# Reshaping a minibinder against a DarT domain-containing protein

A tyrosine sits in a loop near the N terminus of this target, a DarT domain-containing protein from Pseudomonadota. The starting design, a 64-residue minibinder, gathers around it and also reaches across neighboring strands and helices.

Target sequence: MSDANIREKYFVYHLTSVENLDGIFKEGLKPRAILENFTDVADSEILKKRKALNLDRYVPFHWFAANPFDGRVQLSRPKEKFVLISVFRSFAKQNDWKIIPRHPLADDAIQLLDYNAGFEAINWELMSTRDYQNPECKSVCMAECLSPEVVNPKNFSRIYAPNDEVSSLCEAKMRVAKLATPISVNPGMFL

Starting binder: MKKKLTQEEFSEMNKLMEEFFKKYNLSEEQQALVYEILEKYGPPRSVQDFREKLEKAKRELLAR

The predicted pose of the binder on its target:
Amino acid sequence: MSDANIREKYFVYHLTSVENLDGIFKEGLKPRAILENFTDVADSEILKKRKALNLDRYVPFHWFAANPFDGRVQLSRPKEKFVLISVFRSFAKQNDWKIIPRHPLADDAIQLLDYNAGFEAINWELMSTRDYQNPECKSVCMAECLSPEVVNPKNFSRIYAPNDEVSSLCEAKMRVAKLATPISVNPGMFL
Amino acid sequence: MKKKLTQEEFSEMNKLMEEFFKKYNLSEEQQALVYEILEKYGPPRSVQDFREKLEKAKRELLAR
Repeated sequence: MSDANIREKYFVYHLTSVENLDGIFKEGLKPRAILENFTDVADSEILKKRKALNLDRYVPFHWFAANPFDGRVQLSRPKEKFVLISVFRSFAKQNDWKIIPRHPLADDAIQLLDYNAGFEAINWELMSTRDYQNPECKSVCMAECLSPEVVNPKNFSRIYAPNDEVSSLCEAKMRVAKLATPISVNPGMFL
Repeated sequence: MKKKLTQEEFSEMNKLMEEFFKKYNLSEEQQALVYEILEKYGPPRSVQDFREKLEKAKRELLAR
């Protein structure tokens, strides 16, 4: 019930390699640096559709941790250490972030919506079933929330690490950057 | 009228949550349970609203 209640969650999430954190803490979470990592794991046809809509200028977030997109990223890079950055959904809504209500299936156009319209367009009931063998459900679970601007580290709500080792790396980088973002260890939010 | 929270208000809500977790020495499982409880009360509309929701969540956590 609680884990299936994705519609009411407070946050959106961004998975990133710990190696990106120094740049993120210094300059903010930027579209282009993130998209280079994104291109390593995304289908070439999806990348073409995203480029056609200038989505390389947006910073993508997902609606829950341990979603299928983040799973694929982690499986494709098993030696990398990842963290999750959370941002309040109310911050995203207030700042007019855009929504892609599902990953497009074959021949579908990417549907990029304003926040309110996009939020209502998400099939929350299907998303909550998390049935990744159902292509429609998997597509819905890969819905995005997109920042049109660089996300300032002061607007990060919390950083999650999968274990104490990664948490310690993140703490050290945060200390250098003089940031006080809370860090939690939560293995269940990763693979 | 739309509620617009400032950057300082978002930061204060993050600080309140962290203080709450530390004050009660909550485990990762208990922290997840606090979020589950809070989500039932709806999104925070102000720092004061968030404070009130945290106090309600504390009472519900103790009742479980």

The tyrosine is the target's Tyr10, met by the binder's Leu38, Gly42, Pro44 and Phe50. The binder's first helix lies against target residues including Phe88, Phe91 and Ser157, while its second runs from the target's Val185 past Phe11 to Glu8 and Lys9.

All structures here are computed, as is every verdict on whether binding rises, falls or holds; nothing is measured. Each step alters the best design so far, called the parent, and is compared with it.

## Step 1: Gln7 to Leu

Changing the binder's Gln7 to Leu is predicted to be strongly unfavorable for binding. In the parent, this helix 1 glutamine rests against the target's Lys154. Leucine loses that contact and only grazes the target's Asn155. Both target residues are polar, so a greasy side chain that cannot form hydrogen bonds may be a poor match. The parent stays.

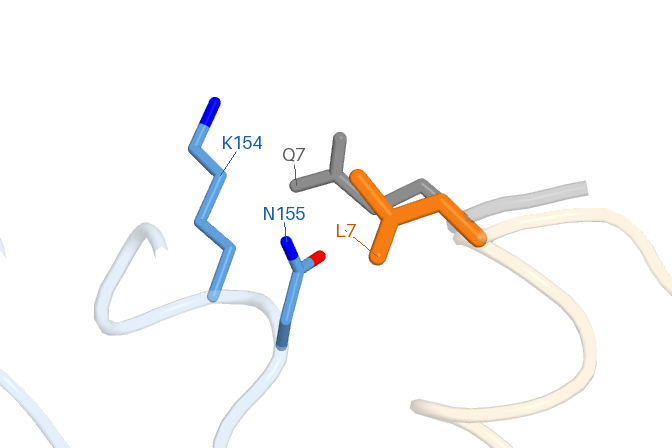
Gln7 to Leu beside the target's Lys154 and Asn155, with the old side chain in gray, the new one in orange and target residues in blue. Each close-up shows one of several predicted models, with close polar atoms joined by dashes; the text goes by what most predictions agree on, which may be fewer bonds.

## Step 2: Pro44 to Leu

In silico, the Pro44 to Leu variant's affinity falls far below the parent's. Pro44 lies in the binder loop after helix 2 and leans on the target's Tyr10. With leucine, the binder cannot be placed reliably, leaving no new contacts to read. Proline restricts the backbone, and plausibly holds this loop in shape around the tyrosine. It is kept.

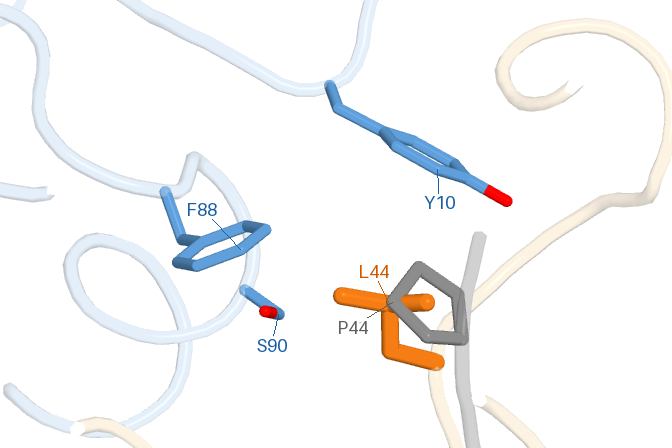
Pro44 to Leu, with the target's Tyr10, Phe88 and Ser90.

## Step 3: Gln7 to Tyr

The Gln7 to Tyr variant is expected to bind much more weakly than the parent. Where glutamine touched the target's Lys154, tyrosine yields no trustworthy model of the complex. Together with leucine, this suggests that bulky, largely hydrophobic side chains suit the position badly, even with a hydroxyl at the tip. Gln7 remains.

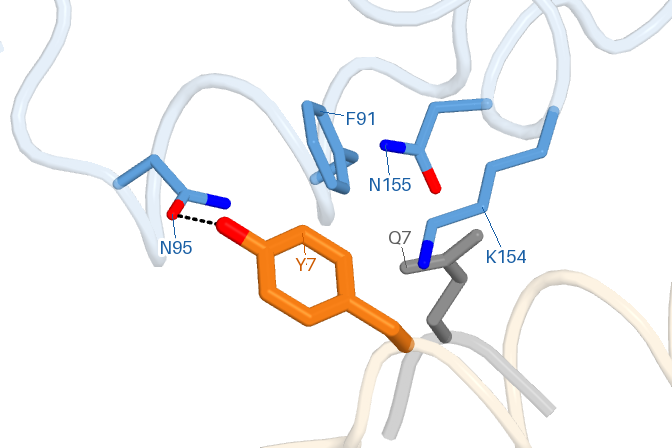
Gln7 to Tyr, with the target's Phe91, Asn95, Lys154 and Asn155.

## Step 4: Glu39 to Ser

With Glu39 changed to Ser, modelled binding to the target rises. The glutamate, in binder helix 2, lay against the target's Glu8, Lys9 and Tyr10; serine keeps Glu8 and Lys9. Elsewhere, the binder's Glu36 gains a salt bridge to the target's Lys9, and its Pro44 reaches the target's Phe88. Removing a long, negative side chain beside Glu8 may relieve repulsion or crowding. This variant becomes the parent.

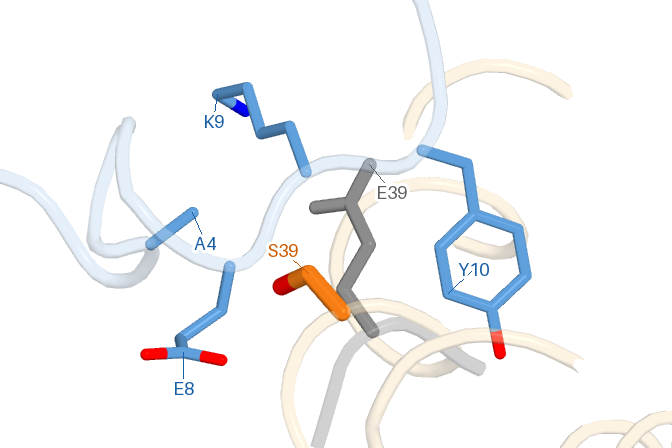
Glu39 to Ser, with the target's Ala4, Glu8, Lys9 and Tyr10.

## Step 5: Leu5 to Asn and Glu36 to Lys

Changing Leu5 to Asn and Glu36 to Lys together is predicted to disfavor complex formation heavily. Leu5, in the binder's N-terminal loop, made a backbone hydrogen bond to the target's Gln94, and Glu36 in helix 2 paired with the target's Lys9. The variant has no dependable bound arrangement. Lysine facing lysine could repel, and asparagine could unsettle the loop, but the blame cannot be divided. Neither change is kept.

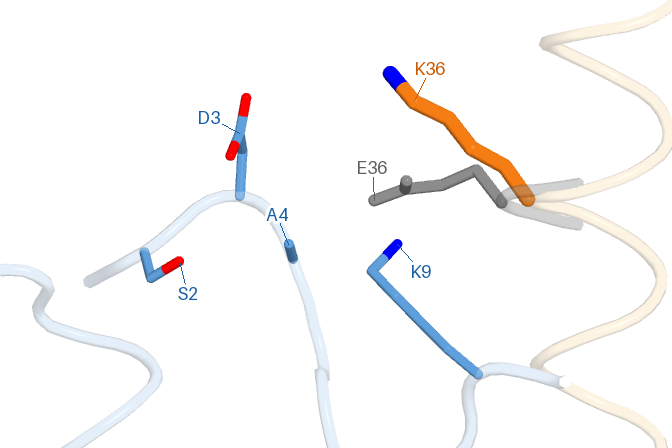
Glu36 to Lys, with the target's Ser2, Asp3, Ala4 and Lys9.

## Step 6: Gln7 to Ser

The computed effect of Gln7 to Ser on binding is about neutral. Serine trades glutamine's contact with the target's Lys154 for a hydrogen bond to the adjacent Asn155, while the binder's Pro44 slips off the target's Phe88. A small polar group apparently serves this polar patch where leucine and tyrosine did not. With no clear gain, the parent stands.

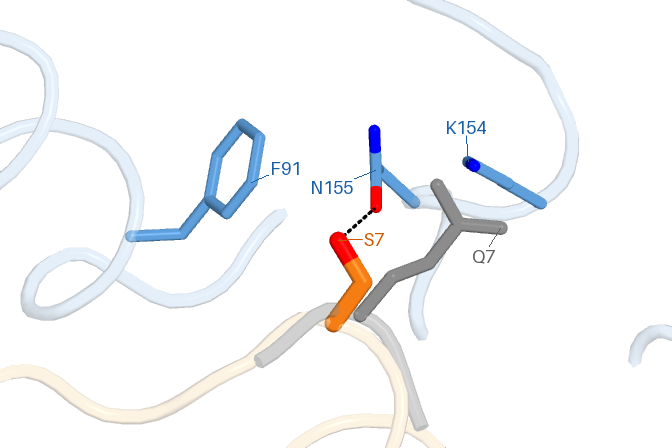
Gln7 to Ser, with the target's Phe91, Lys154 and Asn155.

## Step 7: Leu38 to Ala and Ser39 to Glu

In silico, the variant combining Leu38 to Ala with Ser39 to Glu has an affinity on par with the parent's. Like leucine, alanine touches the target's Tyr10 and hydrogen-bonds to it through the backbone. The restored glutamate keeps the target's Glu8 and Lys9, regains Tyr10, and hydrogen-bonds to Asn5 and the Tyr10 backbone.

Elsewhere in the binder, Gln7 shifts from the target's Lys154 to Asn155, and Met17 meets the target's Phe11 and Phe88. The binder's Tyr35 loses its hydrogen bond to Arg158, and its Glu36 the bridge to Lys9. Since Glu39 fared worse than serine earlier, Ala38 may be compensating. The pair is not carried forward.

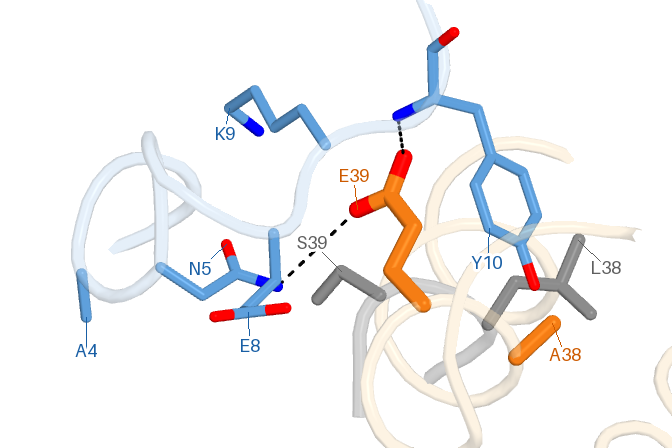
Leu38 to Ala and Ser39 to Glu, with the target's Asn5, Glu8, Lys9 and Tyr10.

## Step 8: Leu38 to Trp

The Leu38 to Trp variant will presumably bind far more weakly than the parent, according to the prediction. Leucine offered the target's Tyr10 both side-chain contact and a backbone hydrogen bond; with tryptophan, no convincing complex emerges. Given that alanine preserved both interactions, the likely problem is too little room for a large ring. The change is dropped.

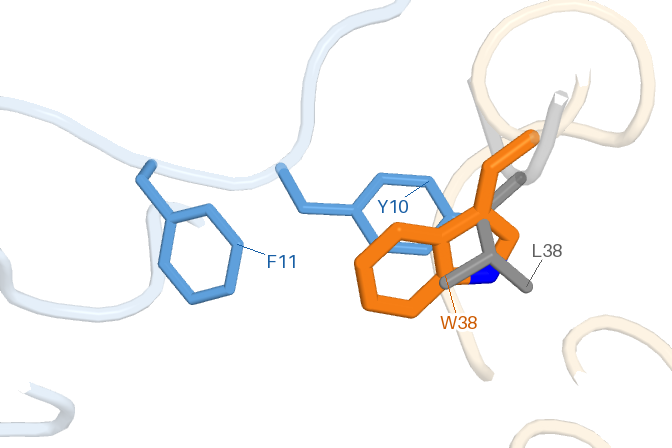
Leu38 to Trp, with the target's Tyr10 and Phe11.

## Step 9: Ser39 to Ala

When Ser39 becomes Ala, modelled binding holds steady. Alanine touches the target's Glu8 and Lys9 just as serine does, though the binder's Pro44 again leaves the target's Phe88. The hydroxyl therefore seems dispensable, and the benefit in step 4 probably came from being small and uncharged. Ser39 stays.

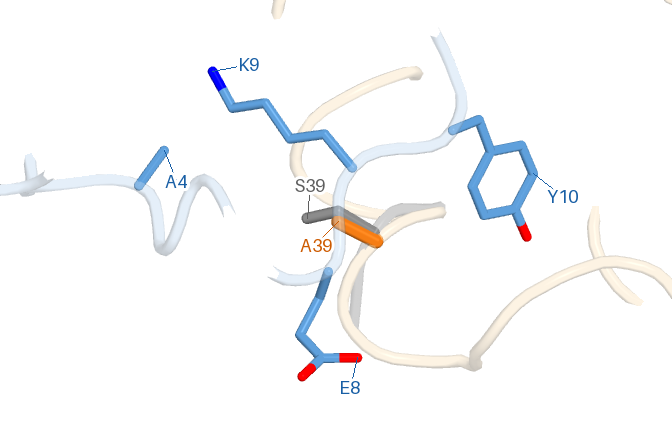
Ser39 to Ala, with the target's Ala4, Glu8, Lys9 and Tyr10.

## Step 10: Tyr35 to Phe and Leu38 to Ala

Tyr35 to Phe, combined with Leu38 to Ala, is predicted to favor complex formation. Phenylalanine keeps the helix 2 ring against the target's Phe11 but lacks the hydroxyl that bonded to the target's Arg158. Alanine retains both of leucine's interactions with the target's Tyr10.

In helix 1, Gln7 gains hydrogen bonds to the target's Asn155 and Lys154 backbone, and Asn14 bonds to the target's Phe156 backbone. The binder's Glu36 and Ser39 let go of the target's Lys9, and Pro44 of Phe88. Trimming helix 2 may let the whole binder settle differently, though neither change can claim the credit alone. Both enter the new parent.

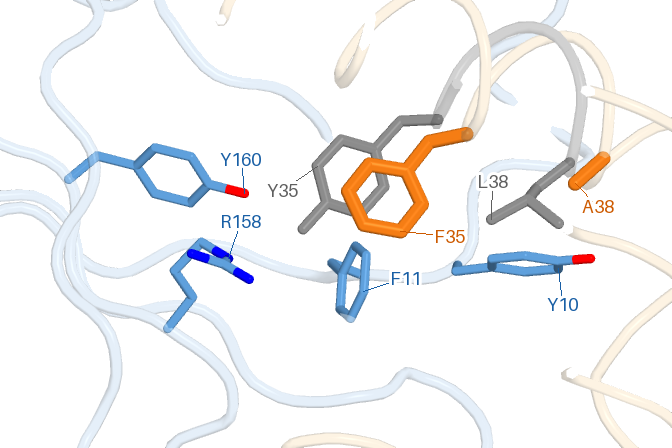
Tyr35 to Phe and Leu38 to Ala, with the target's Tyr10, Phe11, Arg158 and Tyr160.

## Step 11: Met17 to Gln

Met17 to Gln comes out roughly neutral for predicted binding. The helix 1 methionine lay against the target's Phe11 and Phe88, whereas glutamine hydrogen-bonds to the target's Ser157 and Arg158. The binder's Gln7 also loses its bond to the Lys154 backbone. Position 17 borders both aromatic and polar surface, so one kind of contact seems to substitute for the other. Methionine is retained.

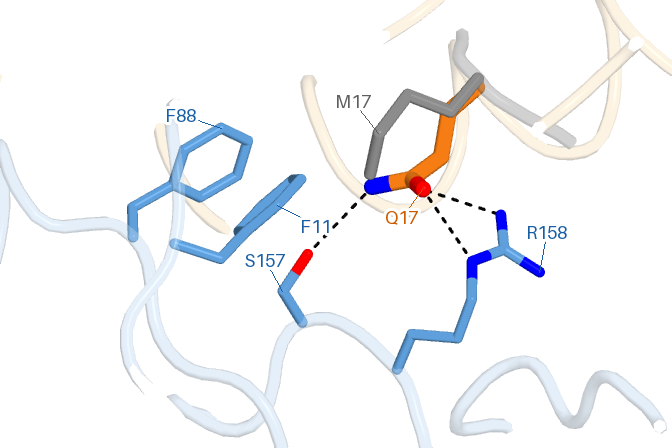
Met17 to Gln, with the target's Phe11, Phe88, Ser157 and Arg158.

## Step 12: Leu5 to Val

In silico, the Leu5 to Val variant's affinity declines sharply. The backbone hydrogen bond to the target's Gln94 disappears, and valine makes no lasting contact. The binder's Gln7 loses the target's Lys154 backbone, although Pro44 regains Phe88. Since the bond to Gln94 came from the main chain, leucine presumably acts indirectly by positioning the loop, which shorter valine, and perhaps asparagine earlier, fails to do. Leu5 is kept.

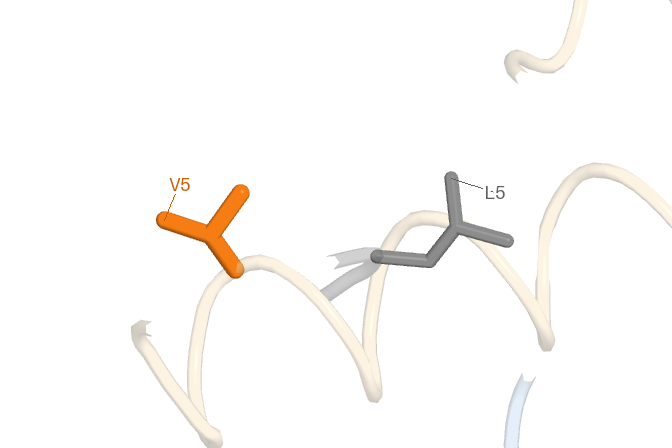
Leu5 to Val, with the old binder laid onto the new pose and no target residue close enough to draw.

## Step 13: Asn14 to Thr

The Asn14 to Thr variant is expected to bind more strongly than the parent. In helix 1, asparagine touched the target's Ser157 and hydrogen-bonded to it and to the Phe156 backbone. Threonine gives up those bonds, stays against Ser157 and adds contact with the target's Pro182. Its methyl group may suit the proline ring, and hydrogen bonds can be worth little when they merely replace bonds to water. This variant is the new parent.

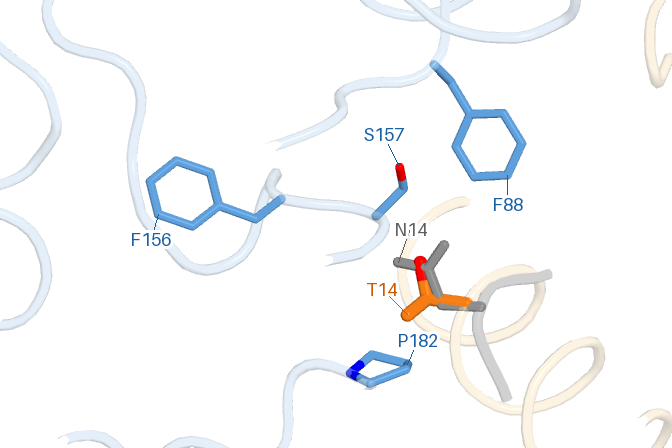
Asn14 to Thr, with the target's Phe88, Phe156, Ser157 and Pro182.

## Step 14: Leu33 to Gln

With Leu33 changed to Gln, binding barely moves in the model. Neither side chain at this helix 2 position keeps in contact with the target, which fits a site outside the interface. The parent is unchanged.

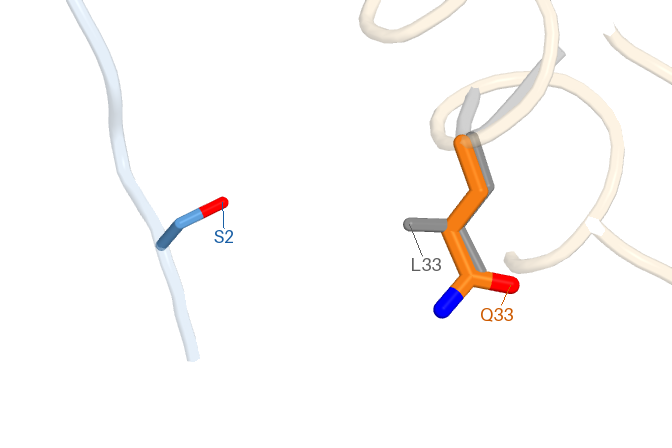
Leu33 to Gln, with the target's Ser2.

## Step 15: Gln7 to Ser

Gln7 to Ser, made in the current parent, is predicted to leave complex formation essentially unaffected. Both side chains hydrogen-bond to the target's Asn155, and the binder's Ser11 picks up a bond to the target's Lys154 backbone. As in step 6, the two polar residues appear interchangeable. Gln7 stays.

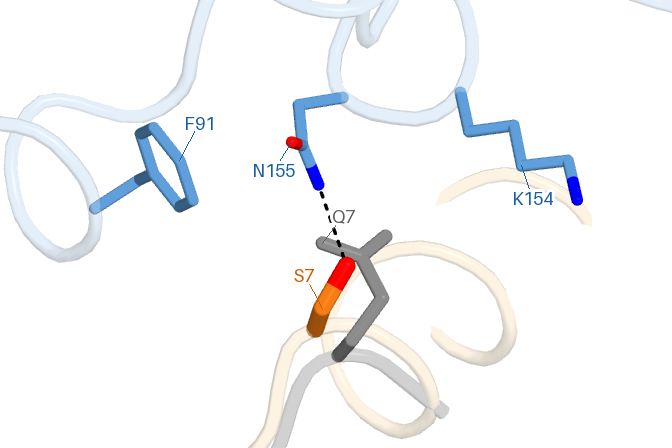
Gln7 to Ser, with the target's Phe91, Lys154 and Asn155.

## Step 16: Glu28 to Gln

The predicted effect of Glu28 to Gln on binding is close to neutral. Early in helix 2, glutamate hydrogen-bonds to the target's Ser184 and touches Ser184 and Val185. Glutamine keeps the Ser184 bond and the Val185 contact, and also bonds to the Val185 backbone. These partners are uncharged, so hydrogen bonding probably matters more than charge. Glu28 is retained.

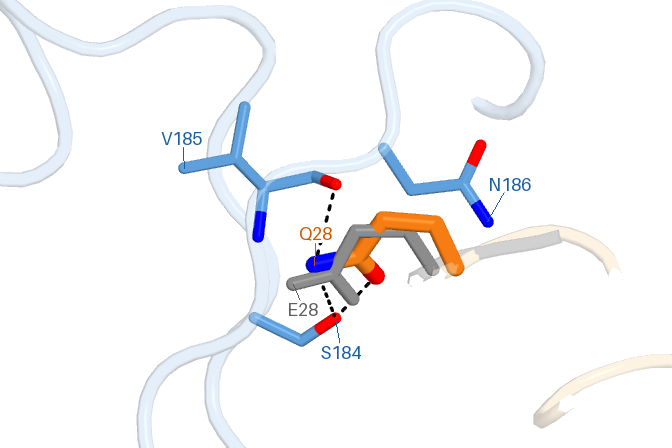
Glu28 to Gln, with the target's Ser184, Val185 and Asn186.

## The final design

The best design is the one from step 13, carrying Asn14 to Thr, Tyr35 to Phe, Leu38 to Ala and Glu39 to Ser. Its interface is confidently modelled, and its predicted binding is far better than the starting design's.

Final binder: MKKKLTQEEFSEMTKLMEEFFKKYNLSEEQQALVFEIASKYGPPRSVQDFREKLEKAKRELLAR

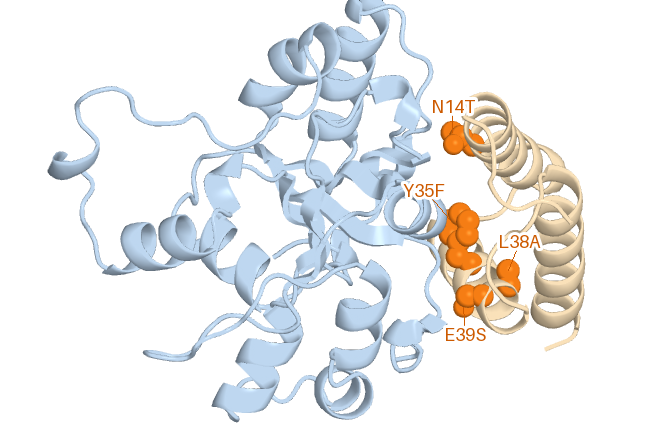
The final complex, with the target in pale blue, the binder in pale orange and side chains that differ from the start as orange spheres.

## What this target wants from a binder

The predictions favor a close, compact fit around the target's Tyr10. The binder's Ala38 and Gly42 hydrogen-bond to it through their backbones, while Pro44 and Phe50 lie against it. Keep the proline, avoid a large ring at position 38, and prefer a small, uncharged residue at 39, beside the target's Glu8.

Aromatic residues cover the hydrophobic surface. The binder's Phe35 meets the target's Phe11 and, at least alongside Ala38, needs no hydroxyl. The binder's Phe10 contacts the target's Phe88, Ser90, Phe91 and Gln94, with Met13 and Phe50 also on Phe88, although these binder positions were never varied. Against the target's Ser157 and Pro182, threonine is favored over asparagine at binder position 14, despite the hydrogen bonds it gives up.

At the edges, the predictions favor keeping the binder's Leu5 for its backbone bond to the target's Gln94, and glutamine or serine at position 7, facing Lys154 and Asn155. Binder positions 17, 28 and 33 accept glutamine without clear gain. Avoid leucine or tyrosine at 7, valine at 5, and the pairing of Asn5 with Lys36.